Mutations in a minibinder against an SCP2 sterol-binding domain

The target was an SCP2 sterol-binding domain-containing protein from Paracoccaceae.

Target sequence: MSEMVKAGVKALRKKVGDRKFDGSVRFVIRDEGSIRIDENGVSIDDSDAEVTLTASVDTFRGIIEGKVKPATAFMTGRLKVDGSMGTAMKLAGLLG

Starting binder sequence: NEEERRRRRNREYRRLQIQFNIIGLRDILRDNPDLPDEVKQQLREYIRQLRELLESDEDDDEEFRRLAPPIRDFVIEVEELIEEMERRRRRRNQ

Predicted structure:
């Protein structure tokens, strides 16, 4: 089990809080694993979702630490978006 | 018909991509007020051009494809500049 994925779940749960996310996201962290964000919260899960976001460990860490904005990562190719762009934008707004 | 529905879905996706790019450019401006005026002007100009694409009723796929690479390259350069500015600030404060 990846320590980065465990840390990512903790960080994302803190940012999401008690909110119910309107949609489903699979965040693939290259060479580490996948995190799911949906109306039930944040979990370690690789199930299909409305959108799949893919990033390196360094980009993911930057995003959850607030040092890298998701929109900027998308623009520069550091964040790949497959599926619902609208759902991706909702998550970006939450993390922003 | 199916072809028309497919074209509508593709257009909607492209317009969302354009919006996401505008958000990214605005984030840079908001977070970095100390950027040189020339850099900030160019960021604002790209935002203006992307907004014009959103206001158009025409198929904006080809025009966005022309705009996206130079915007991406410019943002990479700006991020490098921001990092260098931060490094210099830290050295002065140490």
């Amino acid at each position: 089990m990846s320590e980065m994925v465990k840390a990512g779940v903790k960080a994302l749960r803190k940012k999401v809080g008690d909110r119910k996310f309107d949609g489903s996201v699979r965040f693939v962290i290259r060479d580490e694993g996948s995190i799911r964000i949906d109306e039930n919260g944040v979990s370690i899960d690789d199930s299909d979702a409305e959108v799949t976001l893919t990033a390196s460990v360094d980009t993911f860490r930057g995003i959850i630490e607030g040092k890298v904005k998701p929109a900027t990562a998308f623009m520069t190719g550091r964040l790949k978006v497959d599926g619902s762009m609208g759902t991706a934008m909702k998550l970006a707004g939450l993390l922003g | 018909n199916e072809e028309e529905r497919r074209r509508r879905r593709n257009r909607e996706y492209r317009r969302l991509q354009i919006q996401f790019n505008i958000i990214g450019l605005r984030d840079i401006l908001r977070d970095n007020p100390d950027l040189p005026d020339e850099v900030k002007q160019q960021l604002r100009e790209y935002i203006r051009q992307l907004r014009e694409l959103l206001e158009s009723d025409e198929d904006d796929d080809e025009e966005f494809r022309r705009l996206a690479p130079p915007i991406r390259d410019f943002v990479i350069e700006v991020e490098e500049l921001i990092e260098e500015m931060e490094r210099r600030r830290r050295r002065r404060n140490q």

All structures and outcomes described here were computed, and none was measured in an experiment.

With Q19S in place in the binder, predicted binding was weaker than for the starting design, which remained the parent sequence. Binder Gln19, in the first helix, only grazed target Met89, and serine did the same. The contacts did not explain the loss.

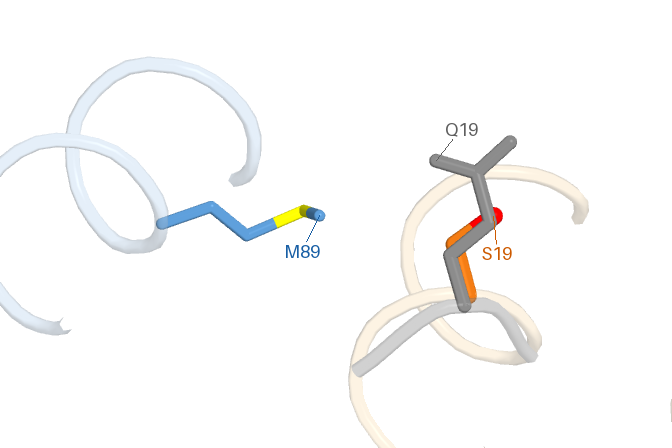
Q19S is shown beside target Met89, with the old side chain in gray, the new one in orange and the target in blue. Throughout, dashed lines are the polar contacts of just the one model drawn; the text goes by what most predictions agree on, which may be fewer bonds.

The mutant carrying Y13W, R30Y and E79R showed a large loss in predicted affinity. In the parent sequence, Tyr13 lay against target Met85, Arg30 sat near the like charge of target Lys69, and Glu79, in the third helix, formed a salt bridge with target Arg78. The mutant could not be placed reliably on the target. Reversing the charge opposite target Arg78 was a plausible cause, but its effect could not be separated from those of the new aromatic rings.

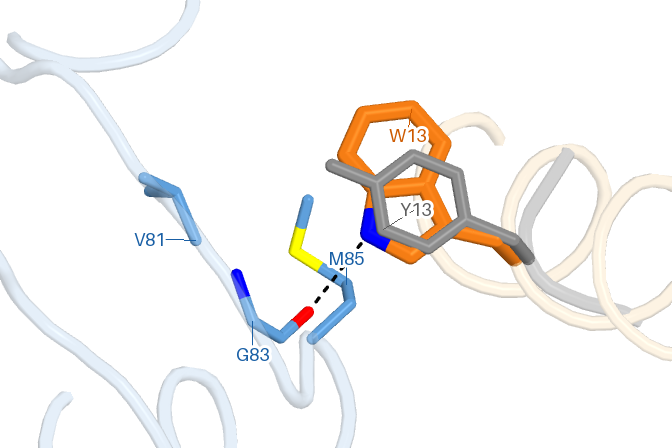
Y13W is shown with target Val81, Gly83 and Met85.

With N21E, R30S and R72N, computed binding came out far weaker than for the parent sequence. Binder Glu21 met target Met75, as asparagine had, and binder Ser30 made no lasting contact. Position 72, in the binder's third helix, shifted from target Thr76 to Met75. Any relief of repulsion from target Lys69 was apparently outweighed, perhaps by the cost of setting a carboxylate against a nonpolar methionine.

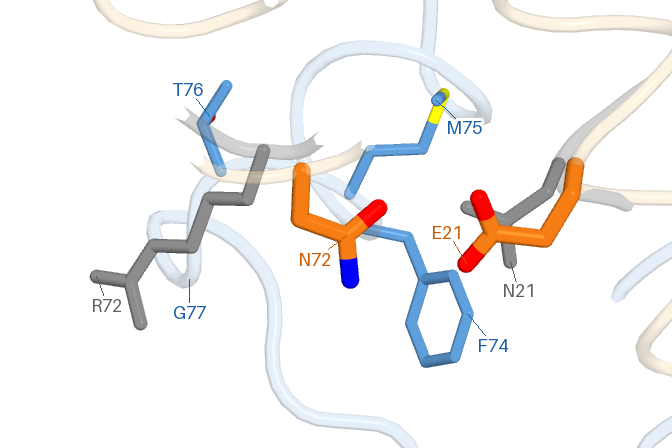
R72N and N21E are shown with target Phe74, Met75, Thr76 and Gly77.

Set against the parent sequence, the mutant with F20L, G24N and R72F was predicted to bind far more weakly. Binder Phe20 had rested on a hydrophobic patch formed by target Ala71, Phe74, Met85, Met89 and Ala92. Binder Gly24 had skimmed target Ala71, Thr72 and Met75, and binder Arg72 had met target Thr76. No dependable model of the complex emerged. Leucine may have covered too little of the patch, or asparagine may have crowded the space beside it.

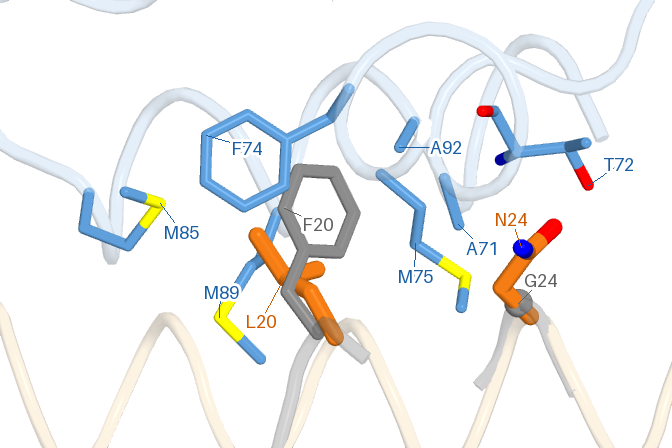
F20L and G24N are overlaid on the parent's pose, with target Ala71, Thr72, Phe74, Met75, Met85, Met89 and Ala92.

With Q17H, D27A and D31S in place, modelled binding was weaker than for the parent sequence. Binder His17 kept glutamine's contact with target Met85 and also reached Phe74. However, binder Ala27 lost aspartate's contact with target Lys69, which position 31 still only brushed. Elsewhere, binder Ile28 met target Thr72, while binder Ile23 and Arg30 drew away from target Ala71 and Lys69, respectively. Removing acidic groups near a lysine may have cost more than the new contacts returned.

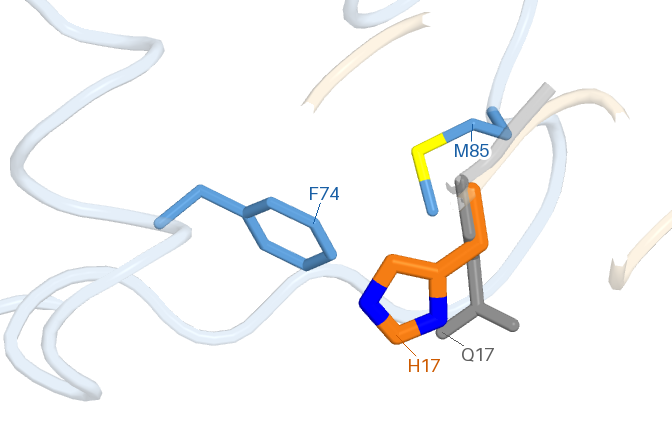
Q17H is shown with target Phe74 and Met85.

Mutant V75F showed a large loss in predicted affinity. Binder Val75, in the third helix, had fitted against target Thr76, and with phenylalanine the binding arrangement became uncertain. Since this was the only mutation, the likely reading was that the site had no room for an aromatic ring.

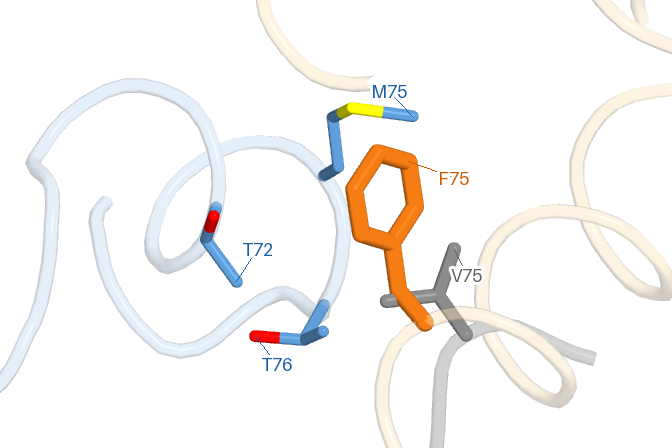
V75F is shown with target Thr72, Met75 and Thr76.

With L16Y, N21T and R66A, predicted binding came out weaker than for the parent sequence. Binder Tyr16 retained leucine's contacts with target Met85 and Met89 and added Gly86. Binder position 21 stayed on target Met75, now joined by binder Val75, and position 66 had no stable contact before or after. The added contacts brought no net benefit and left the loss unexplained.

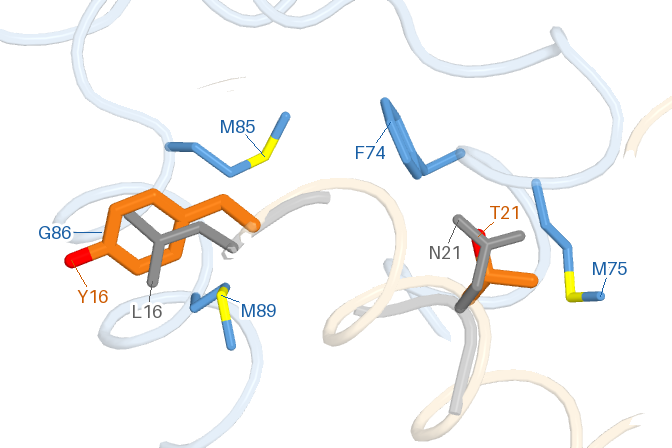
L16Y and N21T are shown with target Phe74, Met75, Met85, Gly86 and Met89.

The mutant with L16H, Q19E and R89A was predicted to bind about as well as the parent sequence, and it was not carried forward. Binder His16 kept target Met85 but exchanged Met89 for Gly86, while binder Glu19 settled more closely against target Met89 than glutamine had. Binder position 89 made no persistent contact in either form. One residue may have compensated for the packing that another gave up.

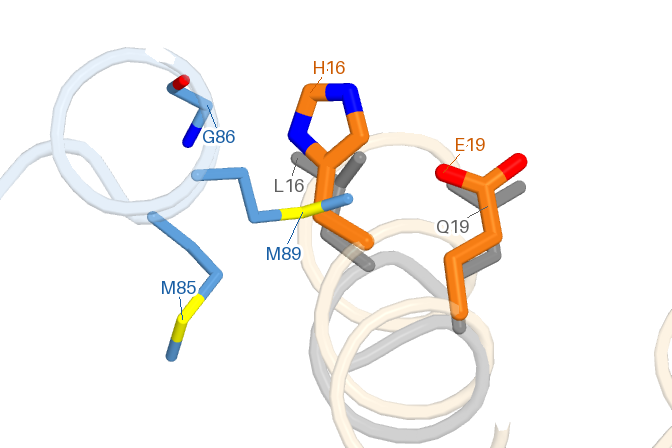
L16H and Q19E are shown with target Met85, Gly86 and Met89.

With L16I in place, computed binding was weaker than for the parent sequence. Isoleucine met the same target residues as leucine, Met85 and Met89, and binder Gln19 also closed in on the latter. The contacts offered no clear cause, although a side chain branched next to the backbone generally suits a helix less well than leucine does.

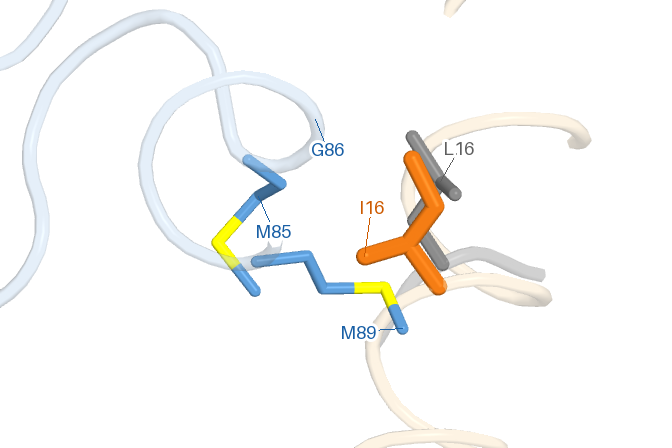
L16I is shown with target Met85, Gly86 and Met89.

Mutant R72I registered a loss in predicted affinity. Binder Arg72 had lain against target Thr76, whereas isoleucine only grazed target Met75. A new contact between binder Gln17 and target Phe74 did not rescue the mutant. The stiff, branched side chain may have fitted this spot less well than the flexible arginine.

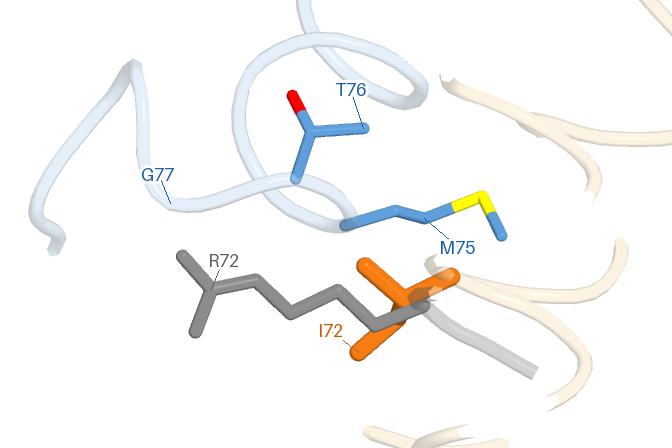
R72I is shown with target Met75, Thr76 and Gly77.

With F20E, N21I and I23M, modelled binding came out far weaker than for the parent sequence. The original residues had contacted the target's hydrophobic patch, Met75 and Ala71, respectively, and the mutant had no reliable placement. Replacing the phenyl ring with a charge was the most likely cause, since burying a carboxylate strips it of water, but the other mutations could have contributed.

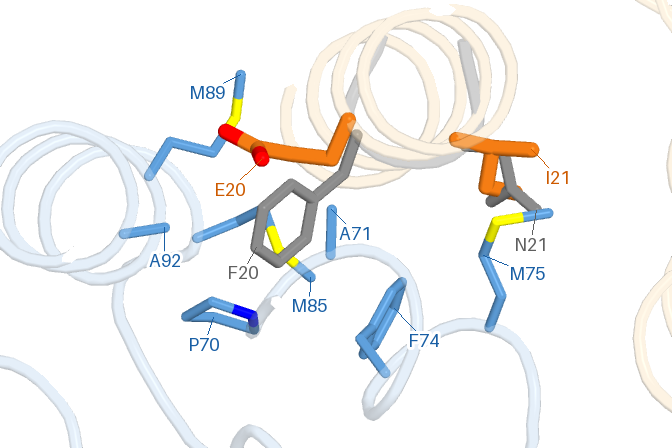
F20E and N21I are overlaid on the parent's pose, with target Pro70, Ala71, Phe74, Met75, Met85, Met89 and Ala92.

Compared with the parent sequence, mutant Q17K was predicted to bind more tightly, and it became the new parent sequence. Binder Lys17 kept glutamine's contact with target Met85 and extended to Phe74. No salt bridge appeared, so lysine's long hydrocarbon stem probably helped by covering nonpolar surface. Reaching target Phe74 was no guarantee, however, as position 17 had also done so in mutants that fared worse.

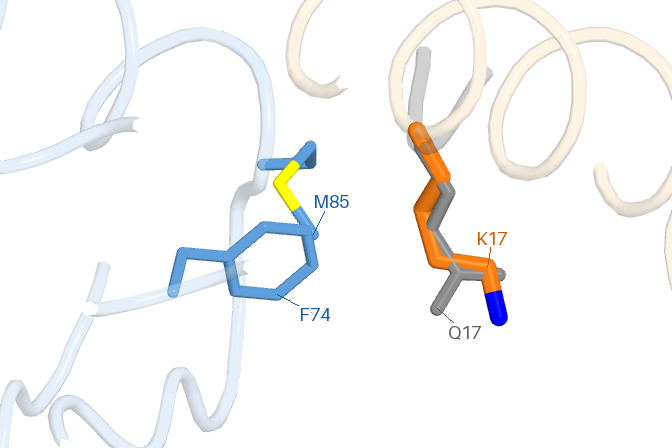
Q17K is shown with target Phe74 and Met85.

With G24Y in place, predicted binding was far weaker than for the parent sequence, which now carried Q17K. Binder Gly24 had made only glancing contact with the target helix around Ala71 and Met75, and the tyrosine mutant gave no trustworthy complex. Glycine's lack of a side chain probably allowed the helices to approach closely.

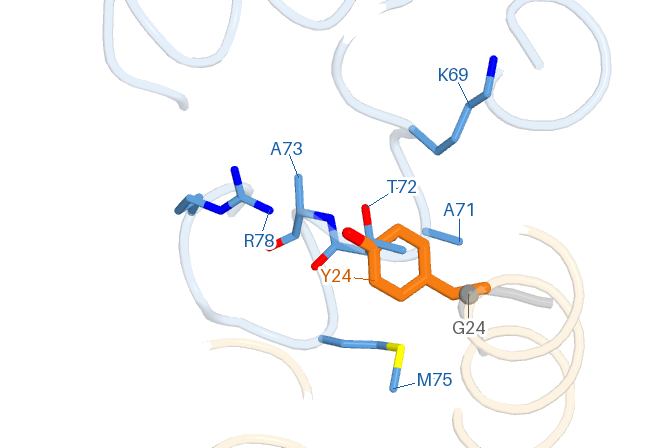
G24Y is overlaid on the parent's pose, with target Lys69, Ala71, Thr72, Ala73, Met75 and Arg78.

Mutant F20Y showed a large loss in computed affinity. Binder Tyr20 contacted target Ala71, Phe74, Met85, Met89 and Ala92, just as phenylalanine had, so the contacts alone did not account for it. The only chemical difference was a hydroxyl group, which may have been too polar or too bulky for this hydrophobic site.

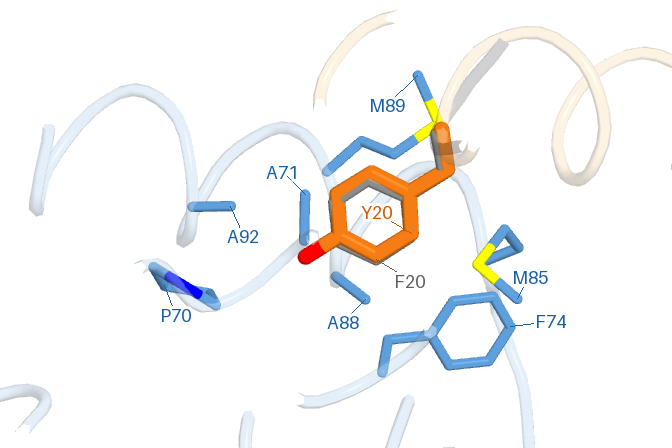
F20Y is shown with target Pro70, Ala71, Phe74, Met85, Ala88, Met89 and Ala92.

With F20L, I23V and D27Q, predicted binding came out far weaker than for the parent sequence. Binder Leu20 held target Ala71 and Phe74 but no longer reached Met85, Met89 or Ala92, and binder Val23 drew back from target Ala71. Binder Gln27 still met target Lys69, though without aspartate's charge. Binder Glu79 gained a hydrogen bond to target Thr72, and binder Arg30 moved away from target Lys69. The lost hydrophobic packing seemed to outweigh these polar adjustments.

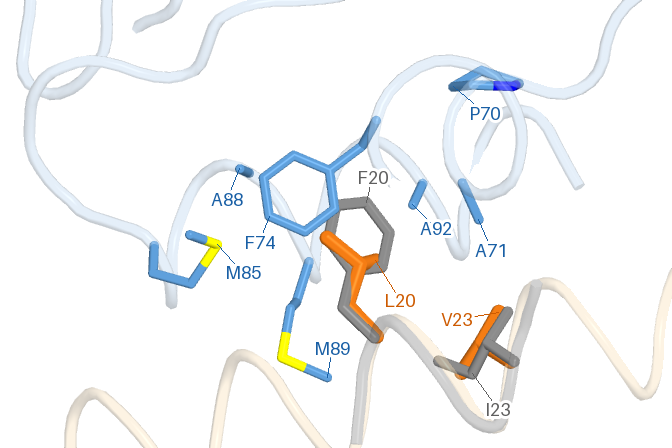
F20L and I23V are shown with target Pro70, Ala71, Phe74, Met85, Ala88, Met89 and Ala92.

Set against the parent sequence, the mutant with Y13N, N21V and R72G was predicted to bind more tightly, and all three mutations were carried forward with Q17K. Binder Tyr13 had formed a hydrogen bond to the backbone of target Gly83. Asparagine bonded to the backbone of both Gly83 and Met85 while still lying against the methionine. Binder Val21 offered a nonpolar surface to target Met75 and, unlike the asparagine it replaced, to Phe74 as well.

Binder Gly72 gave up arginine's packing and only skimmed target Met75 and Thr76, perhaps letting the third helix settle closer. Elsewhere, binder Phe20 reached target Pro70, binder Val75 reached target Met75, and binder Asp31 formed a salt bridge with target Lys69, while binder Ile23 left target Ala71. Better backbone bonding and broader hydrophobic contact were both plausible sources of the gain, which could not be assigned to any one mutation.

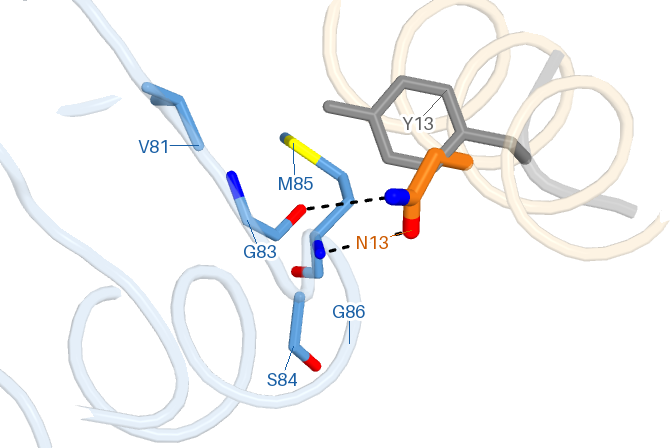
Y13N is shown with target Val81, Gly83, Ser84, Met85 and Gly86.

With G24L in place, modelled binding was far weaker than for the new parent sequence. Binder Gly24 had lightly touched target Ala71 and Met75, and with leucine the binder's placement became uncertain. Together with the tyrosine result, this suggested that the position lacked room for bulk, whether aromatic or aliphatic.

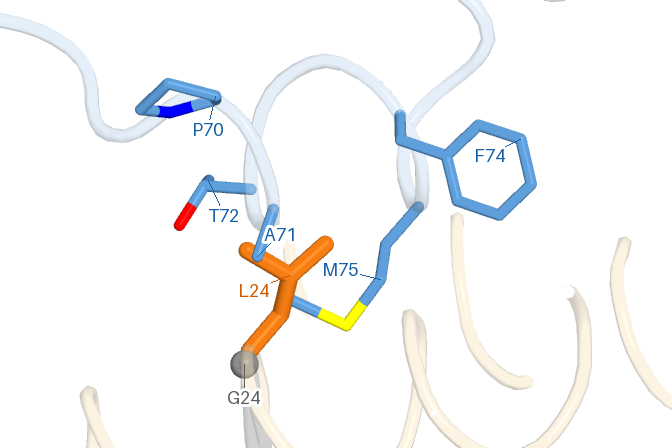
G24L is overlaid on the parent's pose, with target Pro70, Ala71, Thr72, Phe74 and Met75.

The mutant carrying R11I, Y46F and D60V showed essentially no change in predicted affinity, and the parent sequence was retained. These binder positions lay in the first helix, the second helix and a loop, respectively. None engaged the target consistently before or after mutation, which probably explained the neutral result.

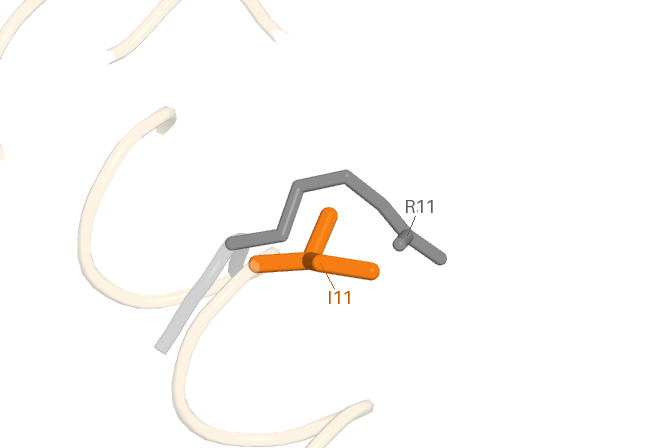
R11I is shown with no target residue close enough to be drawn.

With N13D, L16V and F20E, computed binding came out far weaker than for the parent sequence, and no reliable complex was obtained. Aspartate lacked the side-chain hydrogen-bond donor that binder Asn13 could offer the target backbone, and valine had less reach than binder Leu16 toward target Met85 and Met89. Glutamate again put a charge where binder Phe20 had covered the hydrophobic patch. Any of these could have contributed.

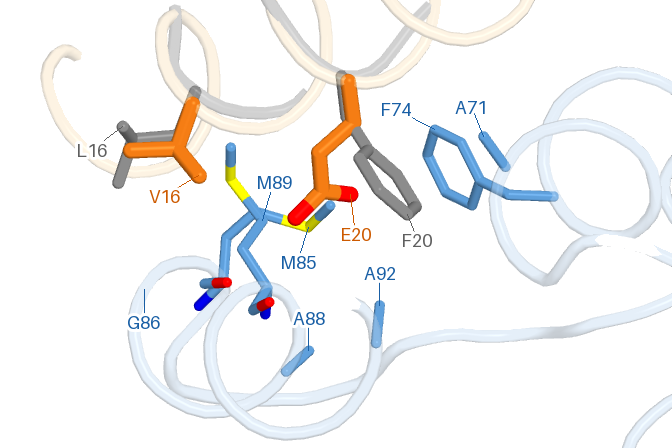
F20E and L16V are overlaid on the parent's pose, with target Ala71, Phe74, Met85, Gly86, Ala88, Met89 and Ala92.

The best design overall carried Y13N, Q17K, N21V and R72G. It was predicted to bind far more strongly than the starting design, and its interface was modelled with confidence.

Final binder sequence: NEEERRRRRNRENRRLKIQFVIIGLRDILRDNPDLPDEVKQQLREYIRQLRELLESDEDDDEEFRRLAPPIGDFVIEVEELIEEMERRRRRRNQ

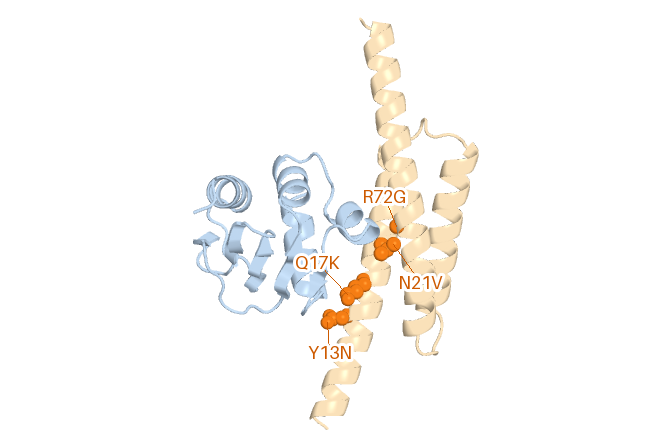
The final complex is shown with the target in pale blue, the binder in pale orange, and Y13N, Q17K, N21V and R72G as orange spheres.

The predictions favored a binder whose first helix covered the nonpolar surface around target Phe74, Met75, Met85 and Met89. Binder Phe20 was its center, supported by Leu16, the long stem of Lys17, Val21 and Leu25. From the third helix, binder Val75 and Ile76 supplied aliphatic packing around target Thr76. At the edges, the favored design set Asn13 against the backbone of target Gly83 and Met85, acidic Asp27 and Asp31 beside target Lys69, and Glu79 opposite target Arg78. These polar choices, like binder Val21 and Gly72, were tested only in combination with other mutations.

The predictions disfavored every replacement tried for binder Phe20, even tyrosine, along with bulky side chains at binder position 24, phenylalanine at 75 and isoleucine at 16 or 72. Less certainly, they argued against a negative charge at binder position 21 and against removing the acidic residues that faced the target's positive charges.